# A nanobody against 5-carboxymethyl-2-hydroxymuconate Delta-isomerase

The surface this nanobody covers on the bacterial enzyme 5-carboxymethyl-2-hydroxymuconate Delta-isomerase is made mostly of loops, with a short piece of helix. It offers positively charged arginines, exposed backbone, and the rings of a tryptophan, a proline and a phenylalanine.

Target sequence: MPQIAIEYSANLEGAFDPAALASALHATAAEAIGVELESCKTRLVPVERWVIGDGGPRHAMLHVDFRILSGRDQAAKTRLGEGLLARAAEALKGAEGRFDLQVTVEVHDLDRANYHKISLARAG

Starting nanobody: QVQLVESGGGLVQVGGSLRLSCVVSGSIFNNVLLGWYRQAPGKRREMVADIYSDGDSFYAGSVKGRFTISRDNAKKTSYLQMNNVKPEDTGVYYCRLINGQVYWGQGTQVTVSS

Folding the sequences together gives this model.
Amino acid sequence: MPQIAIEYSANLEGAFDPAALASALHATAAEAIGVELESCKTRLVPVERWVIGDGGPRHAMLHVDFRILSGRDQAAKTRLGEGLLARAAEALKGAEGRFDLQVTVEVHDLDRANYHKISLARAG
Amino acid sequence: QVQLVESGGGLVQVGGSLRLSCVVSGSIFNNVLLGWYRQAPGKRREMVADIYSDGDSFYAGSVKGRFTISRDNAKKTSYLQMNNVKPEDTGVYYCRLINGQVYWGQGTQVTVSS
């Protein structure tokens, strides 16, 4: 059920492994809030045009939008958000010093009553 | 409409030197990040060197002390001086420019032979 987006300014291409980061975020969520790994769906979105602050070339960003079904308390969401941020910071260690880099995470509730899912199995 | 054209690639003997050039055409050369990346067969494109307009520069560990990035603002040109080349330096070298977008050149082949 987690619907996840990792958006990053394209100057970060080659500075980190986006697929490895997505996997780390999935594992973090499984540990922190008990979601199943196969239910985590991440879109990796290089942002091809960006302006941050004064528009200088040193600015870079990576933002995680992490949407989970409603019902977890604030303490659980805070622990999740902190864990996700830690994984993103670790993934971007190779970019340290090269950019003025801002890494951010948001955790949002999906409206449980209006979330619909079907799984279409391989022909069996 | 920014274009980047690399030149200066070719065959070079182990321990030799080669200078790559990247000519930038279009409206913007000031206040940009210029860089060189390379790609060996079967590998991902990797950073080699970056340089900001103030001269602040960064190098991959594998080339530090051997390669030097520089820029000539009057000629709108970025240079990569490759010294003491090794077989692992073989690959296609790409010029990159950052100004709120990413621009890539088409690449120039460097082949290091023994």
């Amino acid at each position: 059920m987690p619907q996840i987006a990792i958006e990053y300014s394209a100057n970060l291409e080659g500075a980190f492994d986006p697929a490895a980061l997505a996997s780390a975020l999935h594992a973090t969520a499984a540990e922190a809030i008990g979601v199943e790994l196969e239910s985590c769906k991440t879109r990796l979105v290089p942002v091809e045009r960006w302006v941050i602050g004064d528009g200088g070339p040193r600015h870079a960003m990576l933002h995680v939008d992490f949407r989970i079904l409603s019902g977890r308390d604030q303490a659980a969401k805070t622990r999740l958000g902190e864990g996700l941020l830690a994984r993103a910071a670790e993934a971007l260690k190779g970019a340290e010093g090269r950019f003025d880099l801002q890494v951010t995470v948001e955790v949002h509730d999906l409206d449980r009553a209006n979330y619909h899912k079907i799984s279409l199995a391989r022909a069996g | 409409q920014v274009q980047l054209v690399e030149s200066g690639g070719g065959l070079v003997q182990v321990g030799g030197s080669l200078r790559l050039s990247c000519v930038v055409s279009g409206s913007i050369f000031n206040n940009v990040l210029l860089g060189w990346y390379r790609q060996a067969p079967g590998k991902r494109r990797e950073m080699v060197a970056d340089i900001y307009s103030d001269g602040d520069s960064f190098y991959a560990g594998s080339v530090k002390g051997r390669f030097t990035i520089s820029r000539d603002n009057a000629k709108k040109t970025s240079y990569l001086q490759m010294n003491n080349v090794k077989p692992e330096d073989t690959g296609v070298y790409y010029c990159r420019l950052i100004n709120g977008q990413v621009y890539w050149g088409q690449g120039t082949q460097v082949t290091v032979s023994s």

Residues are numbered sequentially along each chain, not by an antibody scheme. All structures and binding effects here are computed, and it would take experiments to confirm them.

At the start, the binder's first recognition loop, CDR1, rests against target Pro57. CDR2 meets target Arg58 and Arg98, with framework residues also reaching the latter. CDR3 lies along target Ala10, Asn11, Arg49 and Trp50. Each step makes one or more swaps in the reference, the best design so far, and swaps carry forward only when they improve on it.

## CDR1 and CDR2 on the target loops

Against the reference, the V32L variant loses heavily on predicted affinity. Binder Val32, in CDR1, only grazes target Pro57, and with leucine there the nanobody cannot be placed reliably. So light a contact does not explain the loss, though the larger side chain may disturb the loop's shape.

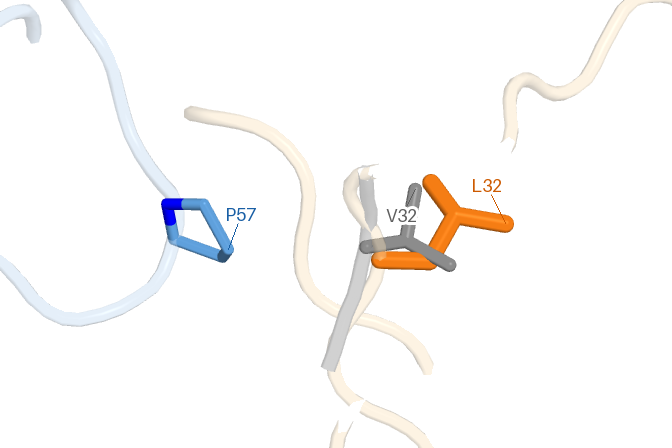
V32L near target Pro57, with the old side chain in gray, the new one in orange and the target in blue. Here and below, any dashes link polar atoms that lie close in one sampled model; the description keeps to bonds found in a majority of the models.

For the D54Y variant, predicted affinity falls far below the reference. Binder Asp54, in CDR2, forms a salt bridge with target Arg58, whereas the tyrosine variant has no dependable position on the target. Trading a compact negative charge for a bulky neutral ring probably suits this arginine poorly.

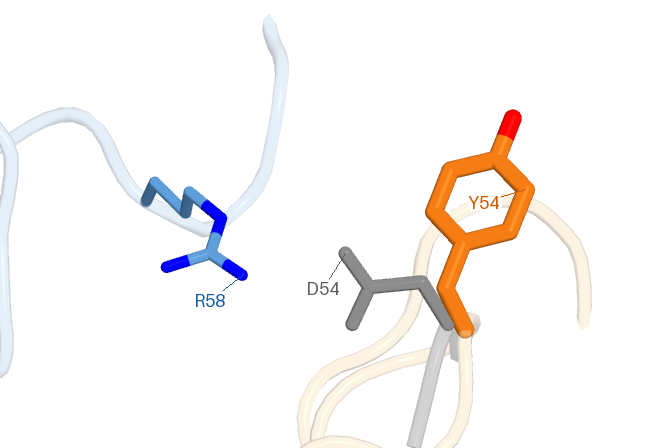
D54Y beside target Arg58, with the variant laid onto the earlier design's pose.

With D50W/F58Y, modelled binding goes down sharply. In the reference CDR2, Asp50 pairs with the charge of target Arg98, while Phe58 lies against target Gly97 and Arg98. The variant yields no trustworthy complex. Lost charge and added bulk are plausible causes, but the swaps cannot be judged separately.

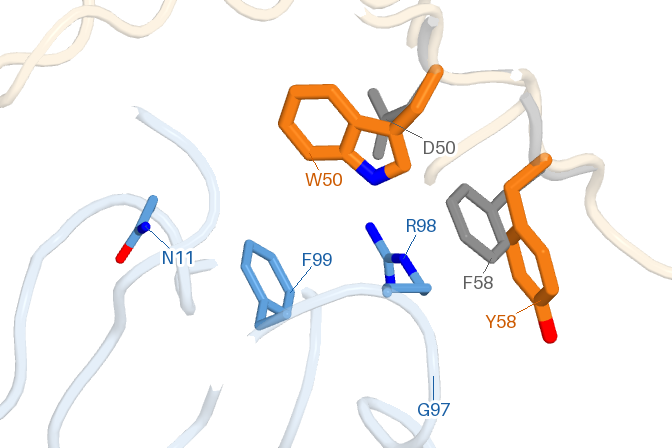
D50W/F58Y laid onto the earlier design's pose, with target Asn11, Gly97, Arg98 and Phe99.

## From target Arg49 to Arg58

The V102L variant's computed affinity for the target decreases. Binder Val102, in CDR3, sits against both target Ala10 and Trp50, but leucine keeps only the alanine contact. Both side chains are hydrophobic, so shape seems to matter here: valine branches close to the backbone and may fit the tryptophan better.

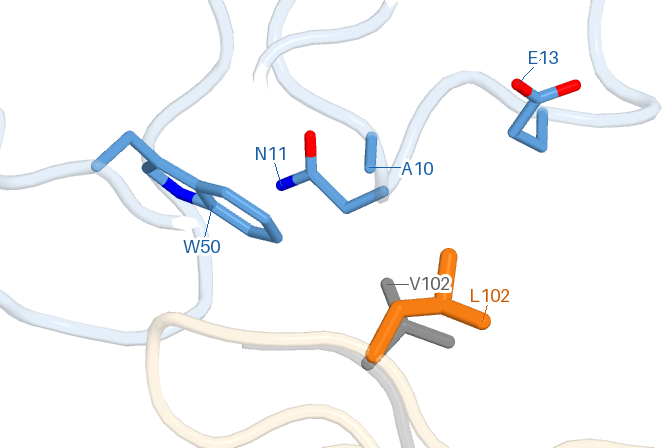
V102L among target Ala10, Asn11, Glu13 and Trp50.

The predicted outcome of Q101V is a loss of binding. Binder Gln101, also in CDR3, lies along target Arg49 and hydrogen-bonds to it. Valine preserves the packing but has no polar side-chain group to make that bond, which is the likely cost.

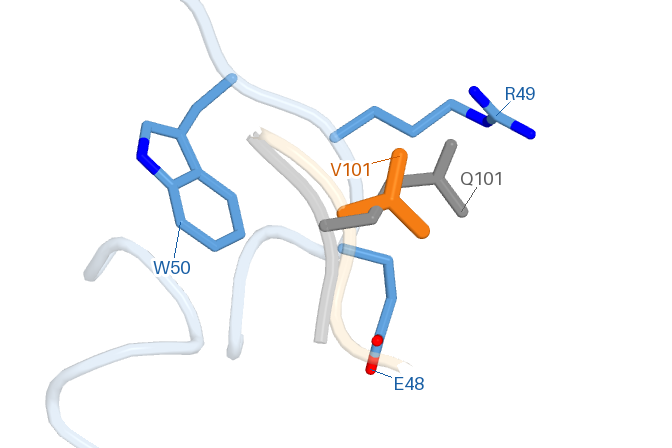
Q101V with target Glu48, Arg49 and Trp50.

Against the reference, Y52Q loses on predicted affinity. Binder Tyr52, in CDR2, presses against target Pro57 and Arg58 and hydrogen-bonds to the backbone of target Arg98. Glutamine retains only the packing with target Arg58.

The surrounding contacts also shift. Binder Leu33 meets target Pro57, while target Arg58 exchanges its salt bridge with binder Asp54 for one with binder Asp50 and gains a bond to the backbone of binder Asp56. These changes apparently cannot replace the ring and its hydroxyl.

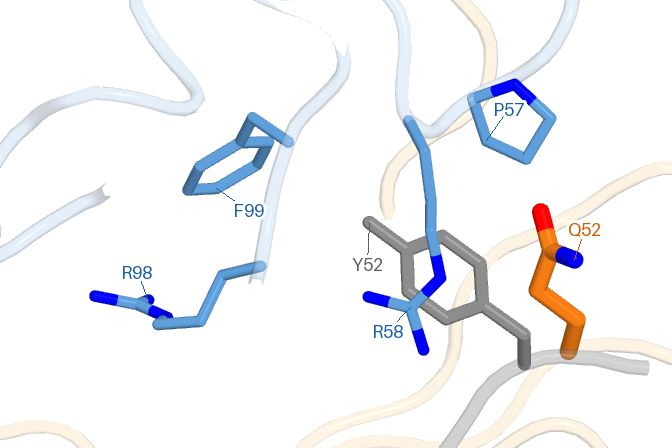
Y52Q among target Pro57, Arg58, Arg98 and Phe99.

For N31D/G100Q, predicted affinity rises relative to the reference. In CDR1, Asp31 rests on target Pro57 just as asparagine does. In CDR3, Gln100 keeps the backbone-to-backbone hydrogen bond that glycine makes with target Trp50. It also adds packing against target Val51 and Gly55, and a hydrogen bond to the latter's backbone.

The new contacts make the glutamine a tempting explanation, but an extra negative charge could also help on this arginine-rich surface, and neither swap is tested alone. Both carry forward into the new reference.

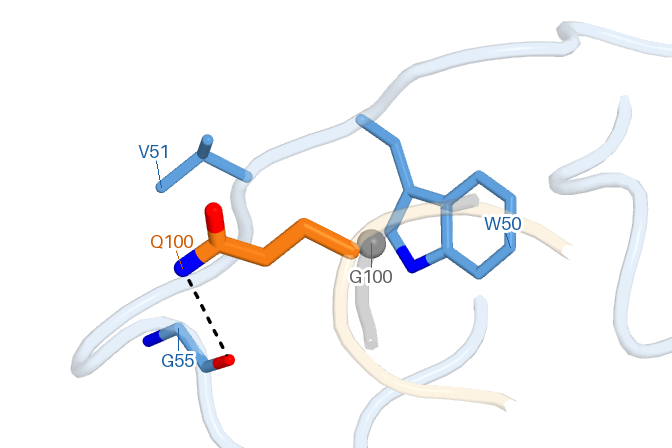
G100Q with target Trp50, Val51 and Gly55.

## Around target Asn11 and Arg98

With S57T, modelled binding goes down. Neither serine nor threonine at this CDR2 position makes a lasting contact with the target, so the contacts do not explain the result. An indirect effect on the neighbouring binder residues Asp56 and Phe58 is possible.

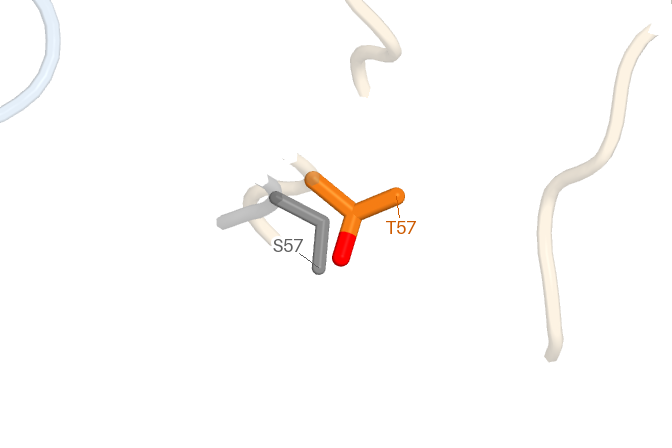
S57T, with no target residue close enough to be drawn.

The F58P/I98V variant's expected affinity decreases. Binder Phe58 covers target Gly97 and Arg98, whereas proline only brushes the arginine. In CDR3, Val98 keeps isoleucine's contacts with target Asn11 and Trp50. Elsewhere, binder Leu33, Arg96 and Gln100 gain packing with target Pro57, Asn11 and Trp50, respectively. The lost ring and proline's constrained backbone are the more obvious suspects, although the valine may contribute.

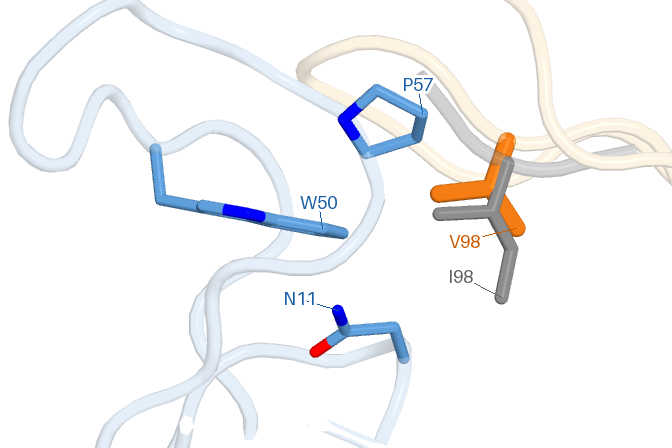
I98V with target Asn11, Trp50 and Pro57.

The outcome of I98D is a predicted gain in binding. Binder Ile98 lies against target Asn11 and Trp50, while aspartate makes only glancing contact with target Asn11, Pro57 and Phe99. Binder Arg96 and Val102 now settle against target Asn11, and binder Arg96 no longer sits close to the like charge of target Arg98.

A smaller, polar side chain may let its neighbours fit better, even as it gives up contact of its own. Asp98 joins Asp31 and Gln100 in the reference.

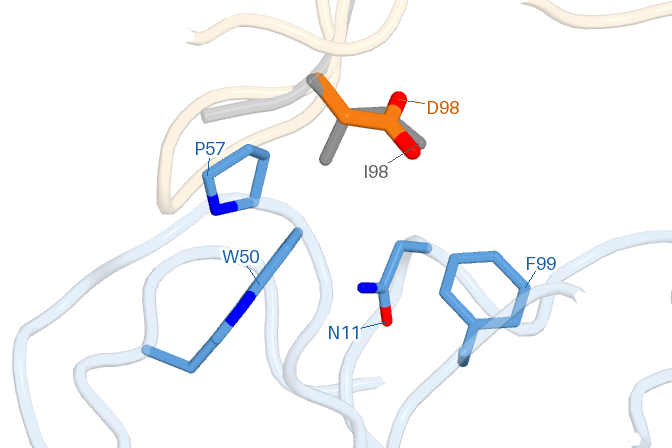
I98D among target Asn11, Trp50, Pro57 and Phe99.

Against this reference, D50T/R96N loses on computed affinity. Binder Thr50 scarcely reaches target Arg98, with which aspartate forms a salt bridge, and framework Tyr37 loses its hydrogen bond to the same arginine. In CDR3, Arg96 lies against target Asn11 and bonds to the backbone of target Asn11 and Glu13, but the shorter asparagine holds no stable contact.

Binder Asp98 picks up packing and a hydrogen bond with target Asn11, seemingly too little to compensate. Each swap removes interactions, so either could account for the loss.

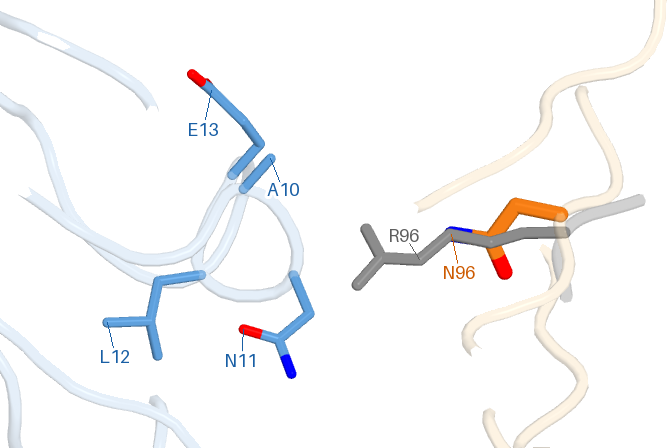
R96N beside target Ala10, Asn11, Leu12 and Glu13.

For D31Q/F58K, predicted affinity falls steeply. Binder Gln31 only skims target Pro57, where aspartate sits snugly. Binder Lys58 gives up phenylalanine's contact with target Gly97 and lies against target Arg58 and Arg98, bringing like charges together.

Binder Asp50 switches its salt bridge from target Arg98 to target Arg58, and binder Tyr52 loses its packing with the latter. Binder Leu33 moves from target Phe99 to target Pro57. Repulsion from the lysine could drive this rearrangement, but its effect cannot be separated from the glutamine's.

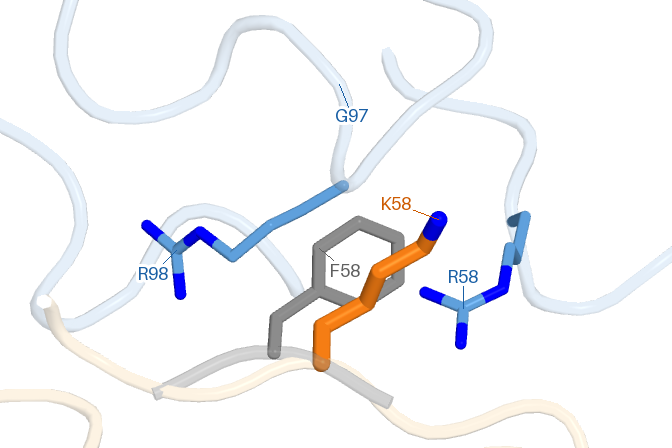
F58K with target Arg58, Gly97 and Arg98.

## The CDR3 loop

With N99R, modelled binding goes up. Binder Asn99 hardly reaches target Gly55, whereas arginine donates a hydrogen bond to its backbone. Next door, binder Gln100 gains packing against target Trp50. The longer reach probably explains the benefit, and it suggests that a positive side chain can suit this surface when it finds a backbone partner. Arg99 is kept in the new reference.

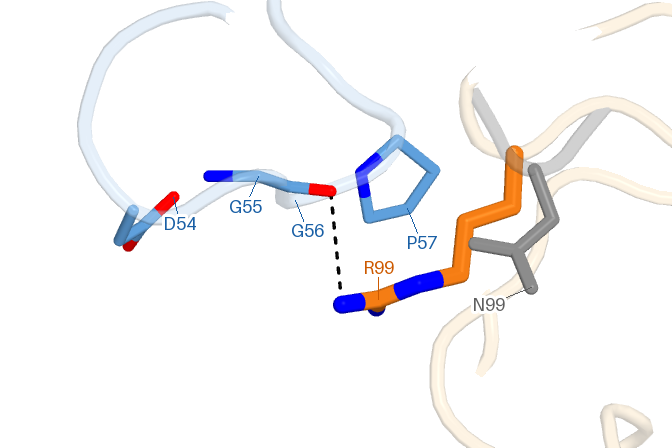
N99R beside target Asp54, Gly55, Gly56 and Pro57.

The D98S variant's predicted affinity is about the same as that of the reference. Like aspartate, binder Ser98 touches target Asn11 and Pro57 only lightly, and it also grazes target Trp50. Binder Gln100 gains packing with target Gly55, while binder Arg96 again comes close to target Arg98.

Because those like charges meet again without a clear penalty, charge relief is unlikely to be the whole reason aspartate outperforms isoleucine. Small size and polarity fit both results better. The reference keeps Asp98.

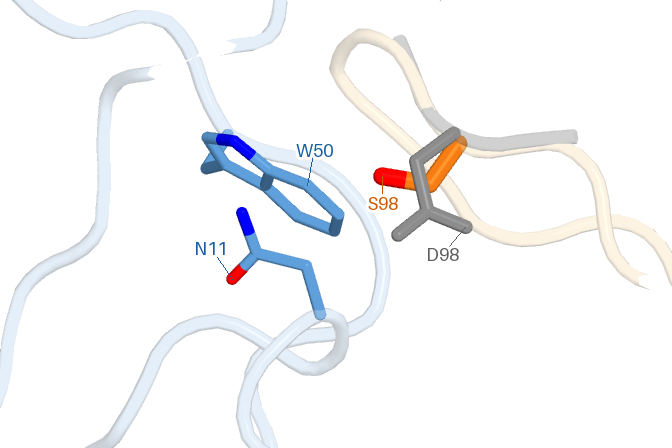
D98S with target Asn11 and Trp50.

The computed outcome of Q101L is a loss of binding. Binder Leu101 still lies along target Arg49 but lacks glutamine's hydrogen bond to it. Valine and leucine thus lose the same interaction despite their different sizes, which strengthens the inference that this position needs a polar partner for the arginine.

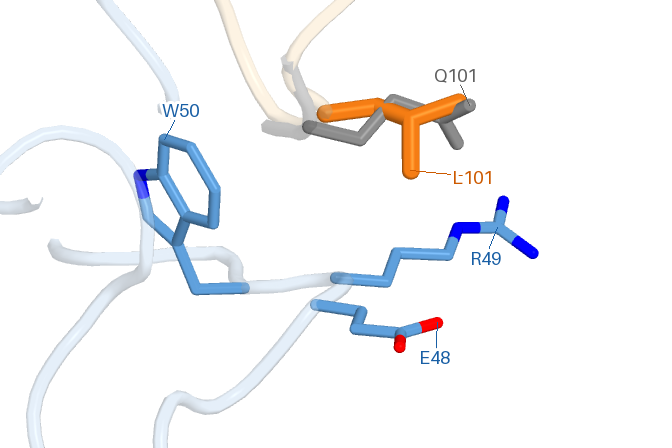
Q101L with target Glu48, Arg49 and Trp50.

## Around target Pro57 and Gly97

Against the reference, Y52Q/D56W loses by a wide margin on predicted affinity. Binder Gln52 touches and hydrogen-bonds to target Arg58, but gives up tyrosine's contacts with target Pro57 and the backbone of target Arg98. Binder Trp56 replaces aspartate's salt bridge to target Arg58 with faint contacts to that residue and target Gly97. Binder Leu33 and Phe58 also come away from target Phe99 and Gly97, respectively.

Y52Q alone costs less in an earlier reference. That hints at further harm from the tryptophan, although the backgrounds differ.

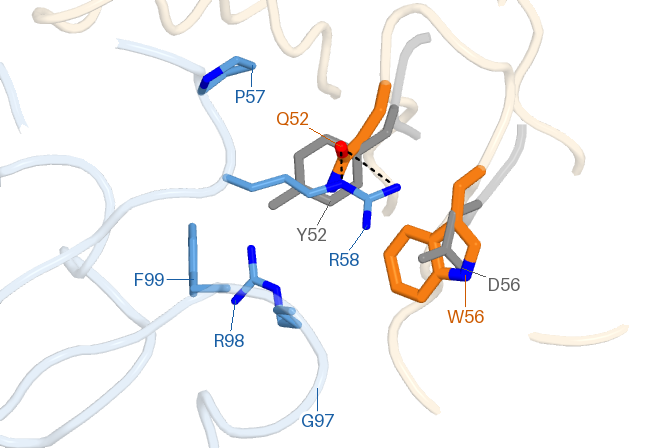
Y52Q/D56W among target Pro57, Arg58, Gly97, Arg98 and Phe99.

For D31I, expected affinity drops far below the reference. Binder Asp31 rests against target Pro57, and with isoleucine no convincing bound arrangement emerges. A hydrophobic residue might seem a natural partner for proline, yet it is asparagine and aspartate that hold this contact. CDR1 may need a short polar side chain here to keep its shape.

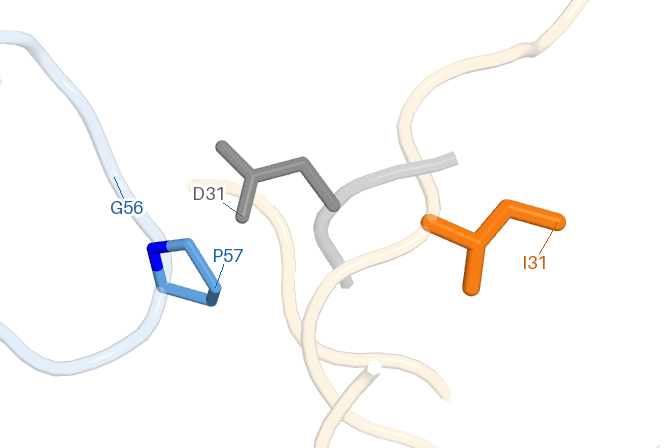
D31I laid onto the earlier design's pose, beside target Gly56 and Pro57.

With L33I, modelled binding goes down a long way. Binder Leu33, in CDR1, reaches target Phe99. Isoleucine meets target Pro57 instead, and binder Tyr52 loses its own contact with that proline. The side chains are isomers, so the position of the branch seems enough to upset the local packing.

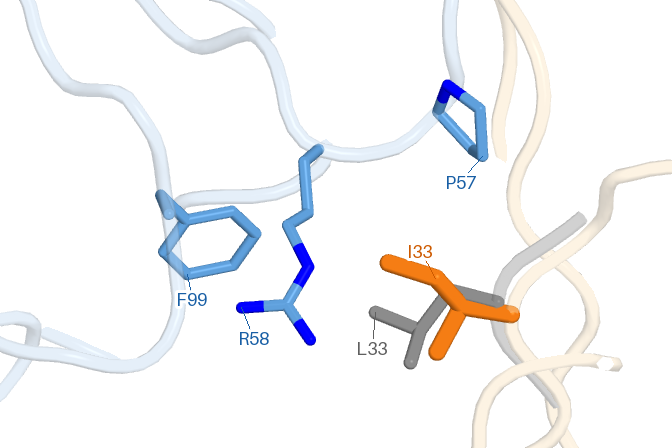
L33I with target Pro57, Arg58 and Phe99.

The D31G/F58Y variant's predicted affinity decreases greatly. Without a side chain, binder Gly31 keeps only a trace of aspartate's contact with target Pro57. Binder Tyr58 stays against target Arg98 but loses phenylalanine's contact with target Gly97. Binder Gln100 also loses its packing with target Trp50, and a new salt bridge from framework Arg44 to target Asp17 does not rescue the design. Both variants containing F58Y fare very poorly, but that swap is never tested alone.

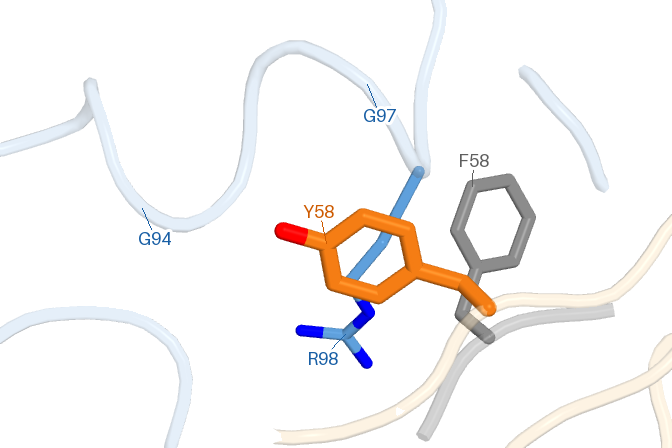
F58Y near target Gly94, Gly97 and Arg98.

## The whole interface

The best design carries N31D/I98D/N99R/G100Q. It is predicted to bind far better than the starting nanobody, and its interface is modelled with confidence.

Final nanobody: QVQLVESGGGLVQVGGSLRLSCVVSGSIFNDVLLGWYRQAPGKRREMVADIYSDGDSFYAGSVKGRFTISRDNAKKTSYLQMNNVKPEDTGVYYCRLDRQQVYWGQGTQVTVSS

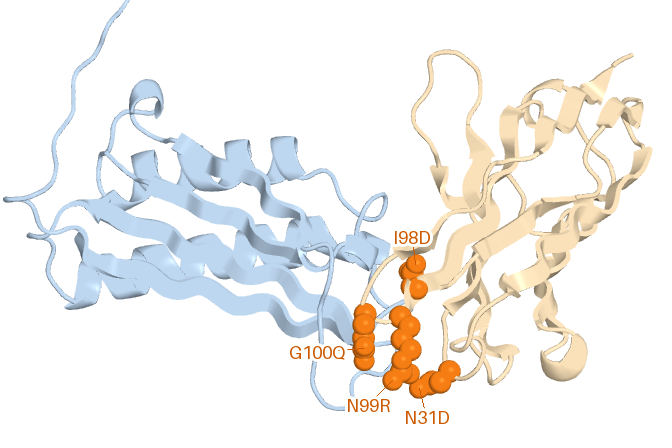
The final complex, with the target in pale blue, the binder in pale orange and the side chains that differ from the start as orange spheres.

The predictions favor an acidic, aromatic CDR2 facing the target's arginines. Binder Asp50 pairs with target Arg98, and binder Asp54 and Asp56 with target Arg58. Binder Tyr52 links target Pro57 and Arg58 to the backbone of target Arg98, while binder Phe58 and framework Met47 lie against that last residue. Single swaps support binder Tyr52 and Asp54, whereas the case for positions 50, 56 and 58 rests on combined swaps.

In CDR3, they favor a small polar residue at 98 among long side chains that can hydrogen-bond. Binder Arg96 reaches the backbone of target Asn11, binder Arg99 and Gln100 reach that of target Gly55, and binder Gln101 bonds to target Arg49. Elsewhere the binder does best with a short polar residue at 31, serine at 57, and the particular hydrophobic shapes of Val32, Leu33 and Val102.

The predictions argue against replacing the binder's acids or hydrogen-bonding groups with hydrophobic side chains and, more tentatively, against a positive charge at 58. They also discourage assuming that valine, leucine and isoleucine are interchangeable on this surface.